Tuning a nanobody against the PX domain of sorting nexin-17

The target is the PX domain of rat sorting nexin-17: MHFSIPETESRSGDSGGSTYVAYNIHVNGVLHCRVRYSQLLGLHEQLRKEYGANVLPAFPPKKLFSLTPAEVEQRREQLEKYMQAVRQDPLLGSSETFNSFLRRAQQET

The starting binder is a 121-residue nanobody: QVQLQESGGGLVQPGGSLRLSCAASGFTFSSYWMYWVRQAPEKGLEWVSTINDDGSGTYYKESVKGRFTVSRDNAKNTLYLQMNSLKPEDAAQYYCATAEKRRGEPPTLYRGQGTQVTVSS

Structure prediction before any mutation:
Amino acid sequence: MHFSIPETESRSGDSGGSTYVAYNIHVNGVLHCRVRYSQLLGLHEQLRKEYGANVLPAFPPKKLFSLTPAEVEQRREQLEKYMQAVRQDPLLGSSETFNSFLRRAQQET
Amino acid sequence: QVQLQESGGGLVQPGGSLRLSCAASGFTFSSYWMYWVRQAPEKGLEWVSTINDDGSGTYYKESVKGRFTVSRDNAKNTLYLQMNSLKPEDAAQYYCATAEKRRGEPPTLYRGQGTQVTVSS
């Protein structure tokens, strides 16, 4: 199972008016789900709670301001590496927290 | 330098119980989070349970919640897994493990030789 995040999209929120960046997660080259940064941050924080900070891959930092296109691309690369490392880790990749996140994200896409 | 030795496995009938032990040496056991992982034939390593350094936090794979209990005795450098209501799908080689992460590198998992749990009638 190979994860990638080859692209991002600007999308509208349910309430309208605002936009956010969606990170398009592919599994074995096929689109699986679209998630935003805050959803991946939530996954990261739950894994950190369950496994301890020392076993987690680096996660890109939260920002106070909107990202430039270059910053979005840098974050996309960092999130891609994060997801690949989690999937390959024998502790994290087999966790219910990680696998349930993927199932829920797919249902909501 | 890290040494982990599991014991307490064996053959048990479905619904039975086993208690696994893991003797730790070569590191400061009380400063490390500990894990139980398992491996069935032709499968990769599967996470089972986590316990933090002082034992105040415990976490379980969903399929074992309510049946398995992880604990530790830091004075004896020993990790335990109490397994109740065992099912055939629990049959595996069980390993105790700990992890260390160096800056800029993936975590390294240290584990013992394992102890076999077999569930059959």
């Amino acid at each position: 199972m190979h994860f990638s995040i080859p692209e991002t999209e600007s999308r509208s929120g349910d309430s309208g008016g605002s936009t956010y960046v969606a990170y398009n997660i592919h599994v074995n080259g096929v689109l699986h789900c679209r998630v935003r940064y805050s959803q991946l941050l939530g996954l990261h924080e739950q894994l950190r709670k369950e496994y301890g900070a020392n076993v987690l891959p680096a996660f890109p930092p939260k920002k106070l301001f909107s990202l430039t296109p270059a910053e979005v691309e840098q974050r996309r690369e960092q999130l891609e590496k994060y997801m690949q490392a989690v999937r390959q880790d024998p502790l994290l990749g087999s966790s219910e927290t990680f696998n349930s996140f993927l199932r829920r994200a797919q249902q909501e896409t | 330098q890290v040494q982990l030795q599991e014991s307490g496995g064996g053959l048990v009938q479905p619904g039975g119980s086993l208690r696994l032990s893991c003797a730790a040496s070569g590191f400061t056991f009380s400063s490390y989070w500990m894990y139980w992982v398992r491996q069935a034939p032709e499968k990769g390593l599967e996470w089972v349970s986590t316990i933090n350094d002082d034992g105040s936090g415990t976490y379980y794979k969903e399929s074992v919640k309510g049946r398995f209990t992880v604990s530790r005795d830091n004075a004896k450098n020993t990790l335990y897994l109490q397994m109740n209501s065992l099912k055939p799908e629990d049959a595996a080689q069980y390993y105790c493990a700990t992890a260390e992460k160096r800056r800029g590198e993936p975590p390294t998992l240290y584990r013992g030789q394992g102890t076999q749990v077999t569930v059959s009638s």

The site combines the target's helix and loop residues around Y51 with a separate loop carrying P90 and L91. Binder W33 and Y35 in CDR1, along with framework W47, gather around target Y51. Binder Y59 in CDR2 lies against target K49 and E50, and framework L45 against target P90. In CDR3, binder K101, P107 and L109 meet target N54, V55 and L91, respectively. Numbering is sequential along each chain and follows no antibody scheme.

All structures and outcomes here come from computed predictions, and none is measured. Each variant is compared with its parent, the best design so far, and every replacement is in the binder.

The K101->R variant is predicted to bind the target about as well as the parent. Arginine keeps lysine's contact with target N54 and adds hydrogen bonds to the backbone of target A53 and L56, while binder T50 gains one to the backbone of target E50. Extra hydrogen bonds need not bring a net gain, perhaps because polar groups must give up water to form them. K101 stays.

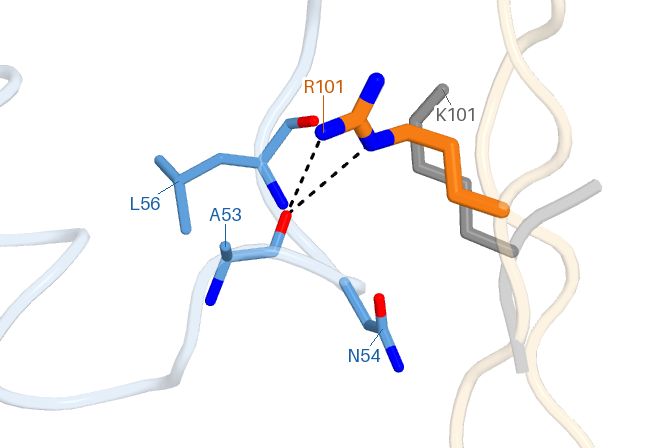
K101->R near target A53, N54 and L56, with the old side chain in gray, the new one in orange and target residues in blue. Throughout, dashed lines are the polar contacts of just the one model drawn; the text counts only contacts that most of the models share.

With S31->D engineered into the binder, the target is expected to find it a looser partner. This CDR1 serine has no stable contact with the target, and the aspartate variant cannot be placed reliably, so the contacts do not explain the loss.

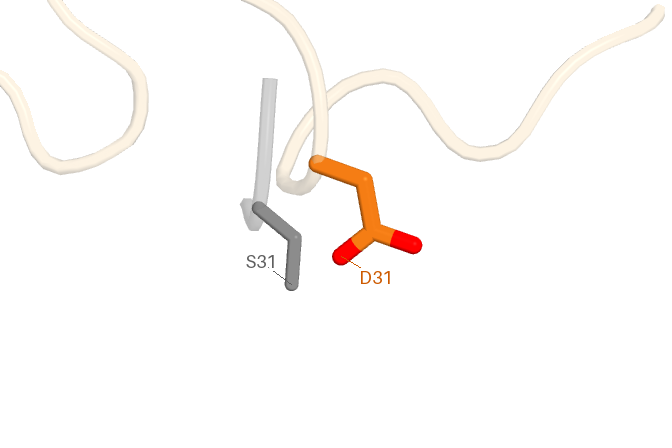
S31->D, with no target residue close enough to draw.

The binder bearing Y35->W is predicted to engage the target far less tightly than the parent does. Tyrosine rests against target Y51 and L91 and hydrogen bonds to the backbone of Y51. With tryptophan, no dependable binding arrangement emerges. The larger ring may not fit, and it lacks the hydroxyl.

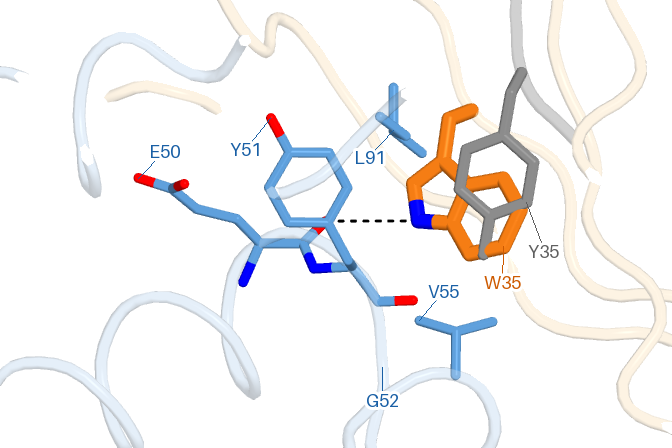
Y35->W beside target E50, Y51, G52, V55 and L91.

As for K101->G, predicted binding is probably looser. Glycine gives up the contact with target N54, and new contacts elsewhere, from binder W33 to target E50 and binder W47 to target P90 and S94, do not seem to compensate. A long side chain here appears useful.

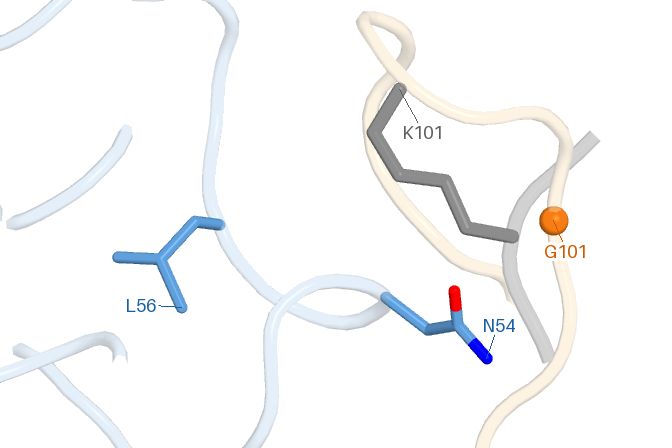
K101->G beside target N54 and L56.

The T50->I variant is computed to bind far worse. This CDR2 threonine only grazes target E50 and Y51, yet isoleucine leaves the binder's placement uncertain. A lightly touching residue may still occupy a tight space, where trading a hydroxyl for more hydrocarbon is costly.

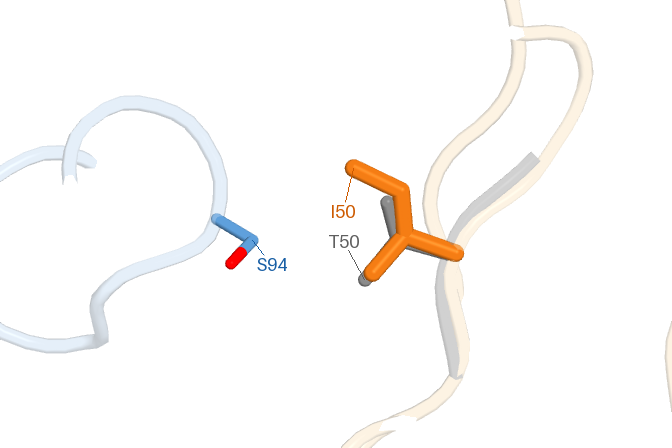
T50->I with target S94, the old binder laid onto the new pose.

If P107->F is introduced, the modelled binder becomes a looser partner. Proline sits against target V55, whereas the phenylalanine variant finds no well-defined position on the target. Proline's rigidity may help shape CDR3, or the aromatic ring may simply be too large.

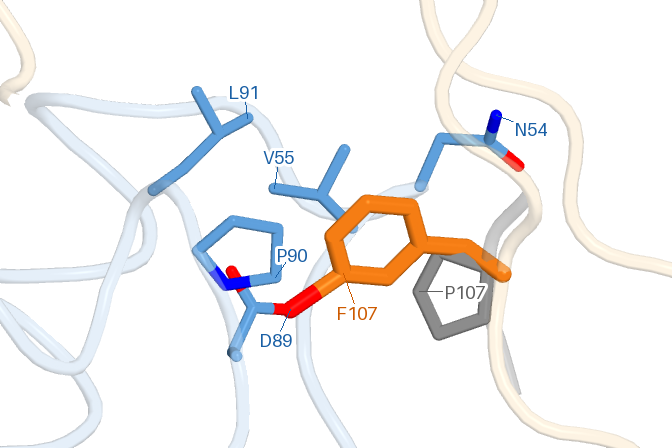
P107->F beside target N54, V55, D89, P90 and L91.

The binder bearing Y35->M is expected to hold the target far less tightly than the parent does. No trustworthy complex takes the place of the one in which tyrosine meets target Y51 and L91. Methionine is flexible and hydrophobic, so its failure suggests that a nonpolar side chain alone is insufficient here.

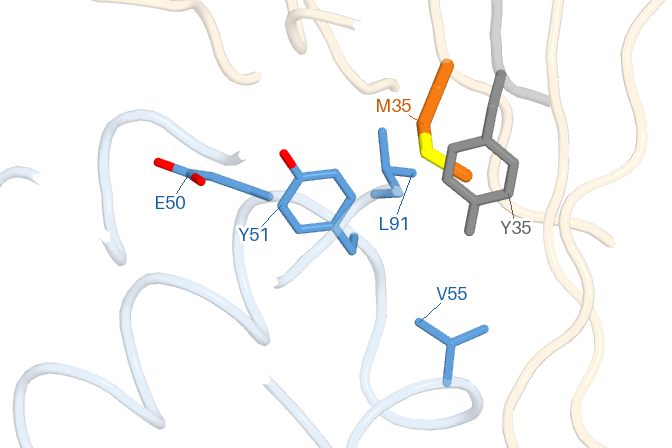
Y35->M beside target E50, Y51, V55 and L91.

For Y35->L, the prediction is looser binding, though the loss is smaller than with tryptophan or methionine. The binder's placement is again unresolved. All three replacements remove the phenol group, which suggests that the position needs a ring against target Y51 and L91 together with a hydroxyl that reaches the backbone.

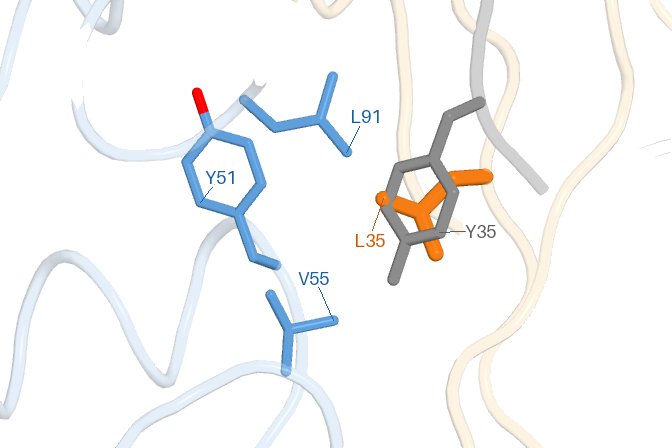
Y35->L beside target Y51, V55 and L91.

The L109->Y variant is predicted to bind better. Leucine touches only target L91, while tyrosine spreads across target V55, D89, P90 and L91 and hydrogen bonds to D89. A broad ring with a polar tip plausibly suits this hydrophobic patch with an acidic edge. Elsewhere, binder T50 gains a hydrogen bond to the backbone of target E50, while those from binder W47 to target S94 and binder Y59 to target K49 disappear. This variant becomes the parent.

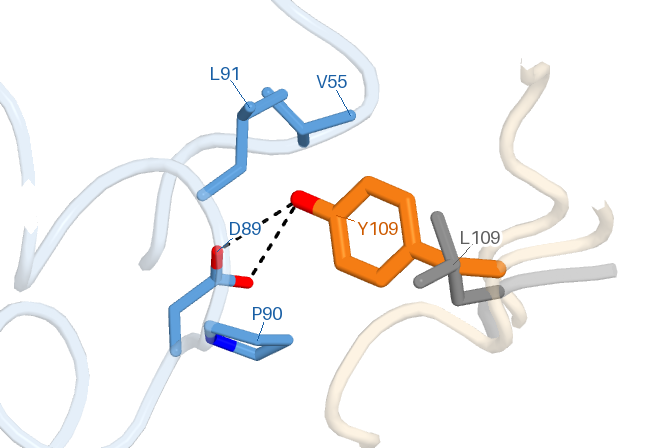
L109->Y beside target V55, D89, P90 and L91.

With W33->Y built into this parent, the target is expected to find an essentially unchanged partner. Both rings lie against target Y51 and G52, so the smaller aromatic seems able to do the same job. The parent keeps W33.

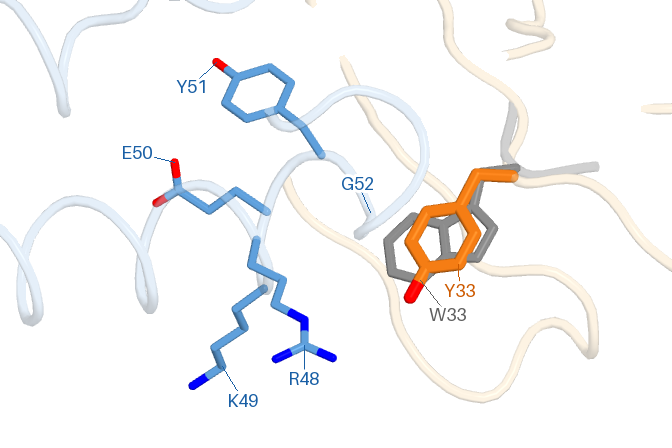
W33->Y beside target R48, K49, E50, Y51 and G52.

The binder bearing K101->Y is modelled as engaging the target far less tightly. In the current parent, lysine contacts target N54 and also hydrogen bonds to the backbone of target L56. Tyrosine yields no reliable complex. A stiff ring may be unable to follow the path that the flexible, positively charged lysine and arginine take to that backbone.

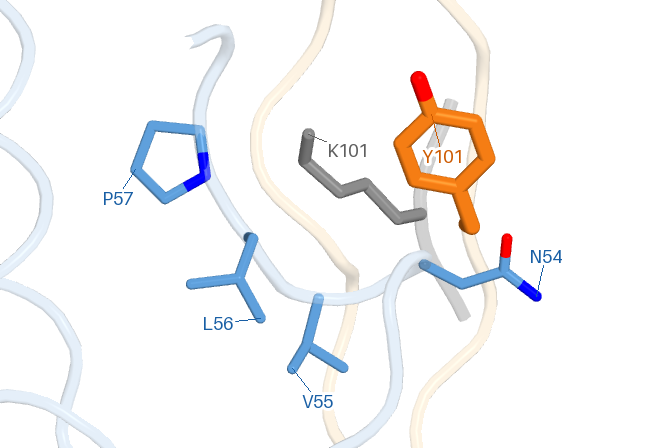
K101->Y beside target N54, V55, L56 and P57.

In the case of W33->D, computed binding is far looser. Aspartate hardly reaches target Y51 and G52, which tryptophan covers, and binder Y35 loses contact with target L91. Binder V37 and L45 now touch L91, and the L45 backbone bonds to target S94, but this apparently cannot make up for the missing aromatic surface.

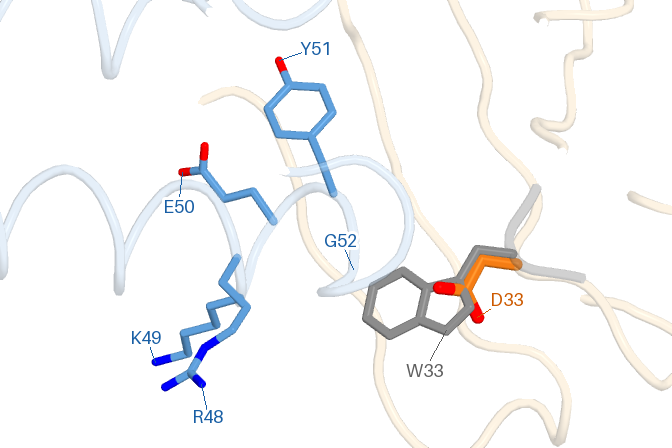
W33->D beside target R48, K49, E50, Y51 and G52.

The Y59->D variant is predicted to bind worse. Tyrosine lies along target K49 and E50, while aspartate keeps only K49 and forms a salt bridge with it. The binder shifts, bringing its L45 to target E96 and its W47 to target E50. Meanwhile binder W33 loses target Y51, binder Y35 loses target L91, and binder K101 loses its bond to target L56. The attractive charge pair seems to come at the expense of the wider fit.

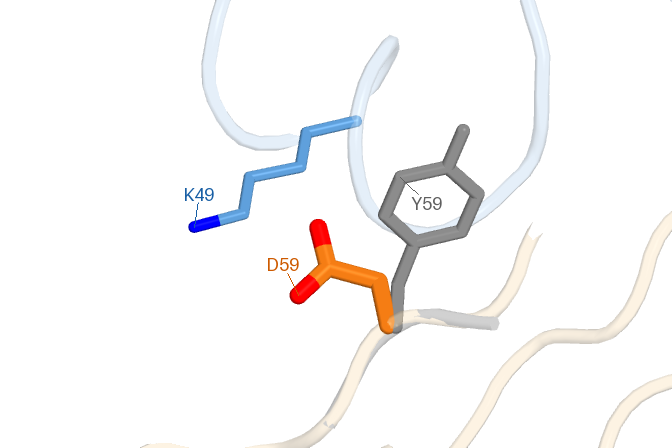
Y59->D with target K49, the old binder laid onto the new pose.

Once E105->L is introduced, the target is expected to find the binder a tighter partner. Neither glutamate nor leucine makes a lasting target contact at this CDR3 position, so the contacts offer no explanation. An effect on loop shape or overall charge is possible. The variant becomes the parent, carrying E105->L + L109->Y.

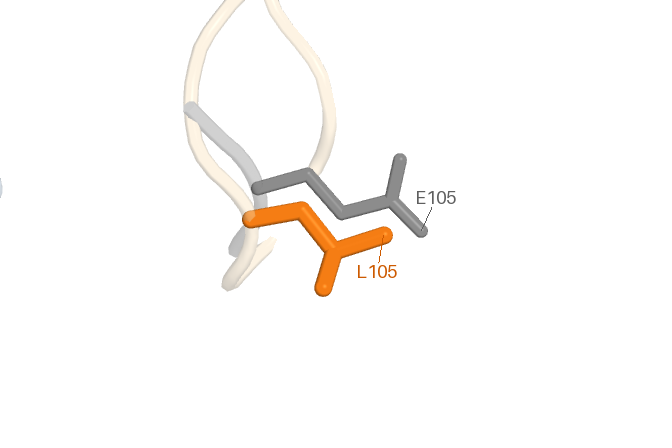
E105->L, with no target residue close enough to draw.

The new parent bearing K101->Y is predicted to engage the target far less tightly than it does with lysine. As before, lysine touches target N54 and bonds to the backbone of target L56, while tyrosine leaves the complex ill defined. The same result in two backgrounds strengthens the case against a ring here.

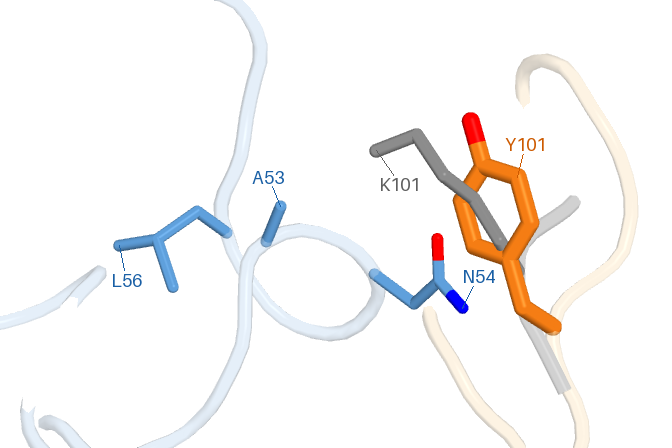
K101->Y beside target A53, N54 and L56.

For Y109->L, which restores the starting residue, modelled binding is far looser. The ring spanning target V55, D89, P90 and L91 is removed along with its hydrogen bond to D89, and no convincing arrangement remains. This supports the value of tyrosine. The loss is more pronounced than the earlier gain, so the binder may depend more on Y109 once L105 is present.

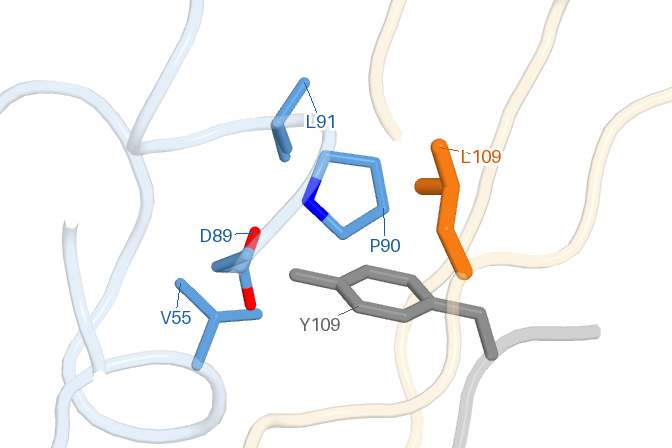
Y109->L beside target V55, D89, P90 and L91.

The W33->Y variant of the current parent is predicted to bind better. Tyrosine preserves tryptophan's contacts with target Y51 and G52 and now adds a hydrogen bond to the backbone of target K49, which may account for the gain. The same replacement is neutral before E105->L, so a neutral result can be worth revisiting when the parent changes. Y33 is carried forward.

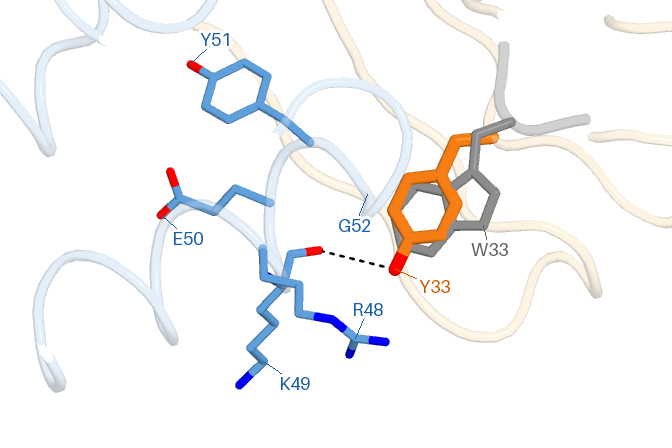
W33->Y beside target R48, K49, E50, Y51 and G52.

The best design overall carries W33->Y + E105->L + L109->Y and is predicted to bind far better than the starting nanobody, with a confidently modelled interface: QVQLQESGGGLVQPGGSLRLSCAASGFTFSSYYMYWVRQAPEKGLEWVSTINDDGSGTYYKESVKGRFTVSRDNAKNTLYLQMNSLKPEDAAQYYCATAEKRRGLPPTYYRGQGTQVTVSS

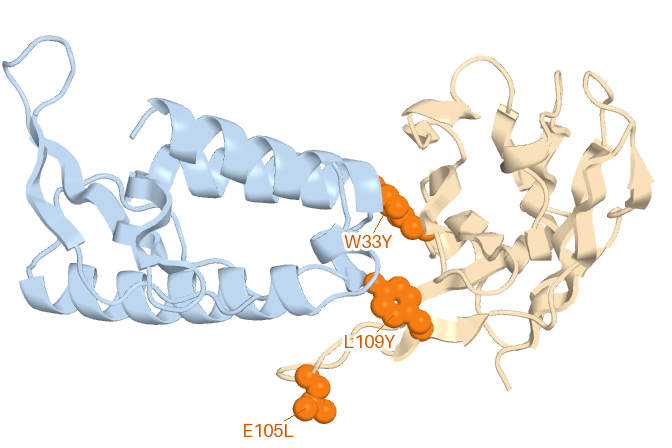
The final complex, with the target in pale blue, the binder in pale orange and the side chains that differ from the start as orange spheres.

For this target, the predictions favor aromatic side chains that cover the surface around target Y51 and L91 while offering a hydrogen bond. Tyrosine does this at binder position 35, reaching the backbone of target Y51, at 109, reaching target D89, and, with L105 present, at 33, reaching the backbone of target K49. Binder W47 adds further cover, though no variant tests it.

Around that core, the predictions favor a long, positively charged side chain at binder position 101, threonine at 50, tyrosine at 59 and proline at 107, with leucine preferred to glutamate at 105 for reasons that remain unclear. They argue against aspartate at 31, 33 or 59, even where it forms a salt bridge, against bulkier hydrophobic residues at 50 or 107, against tyrosine and probably glycine at 101, and against trading Y35 for a side chain without its ring and hydroxyl.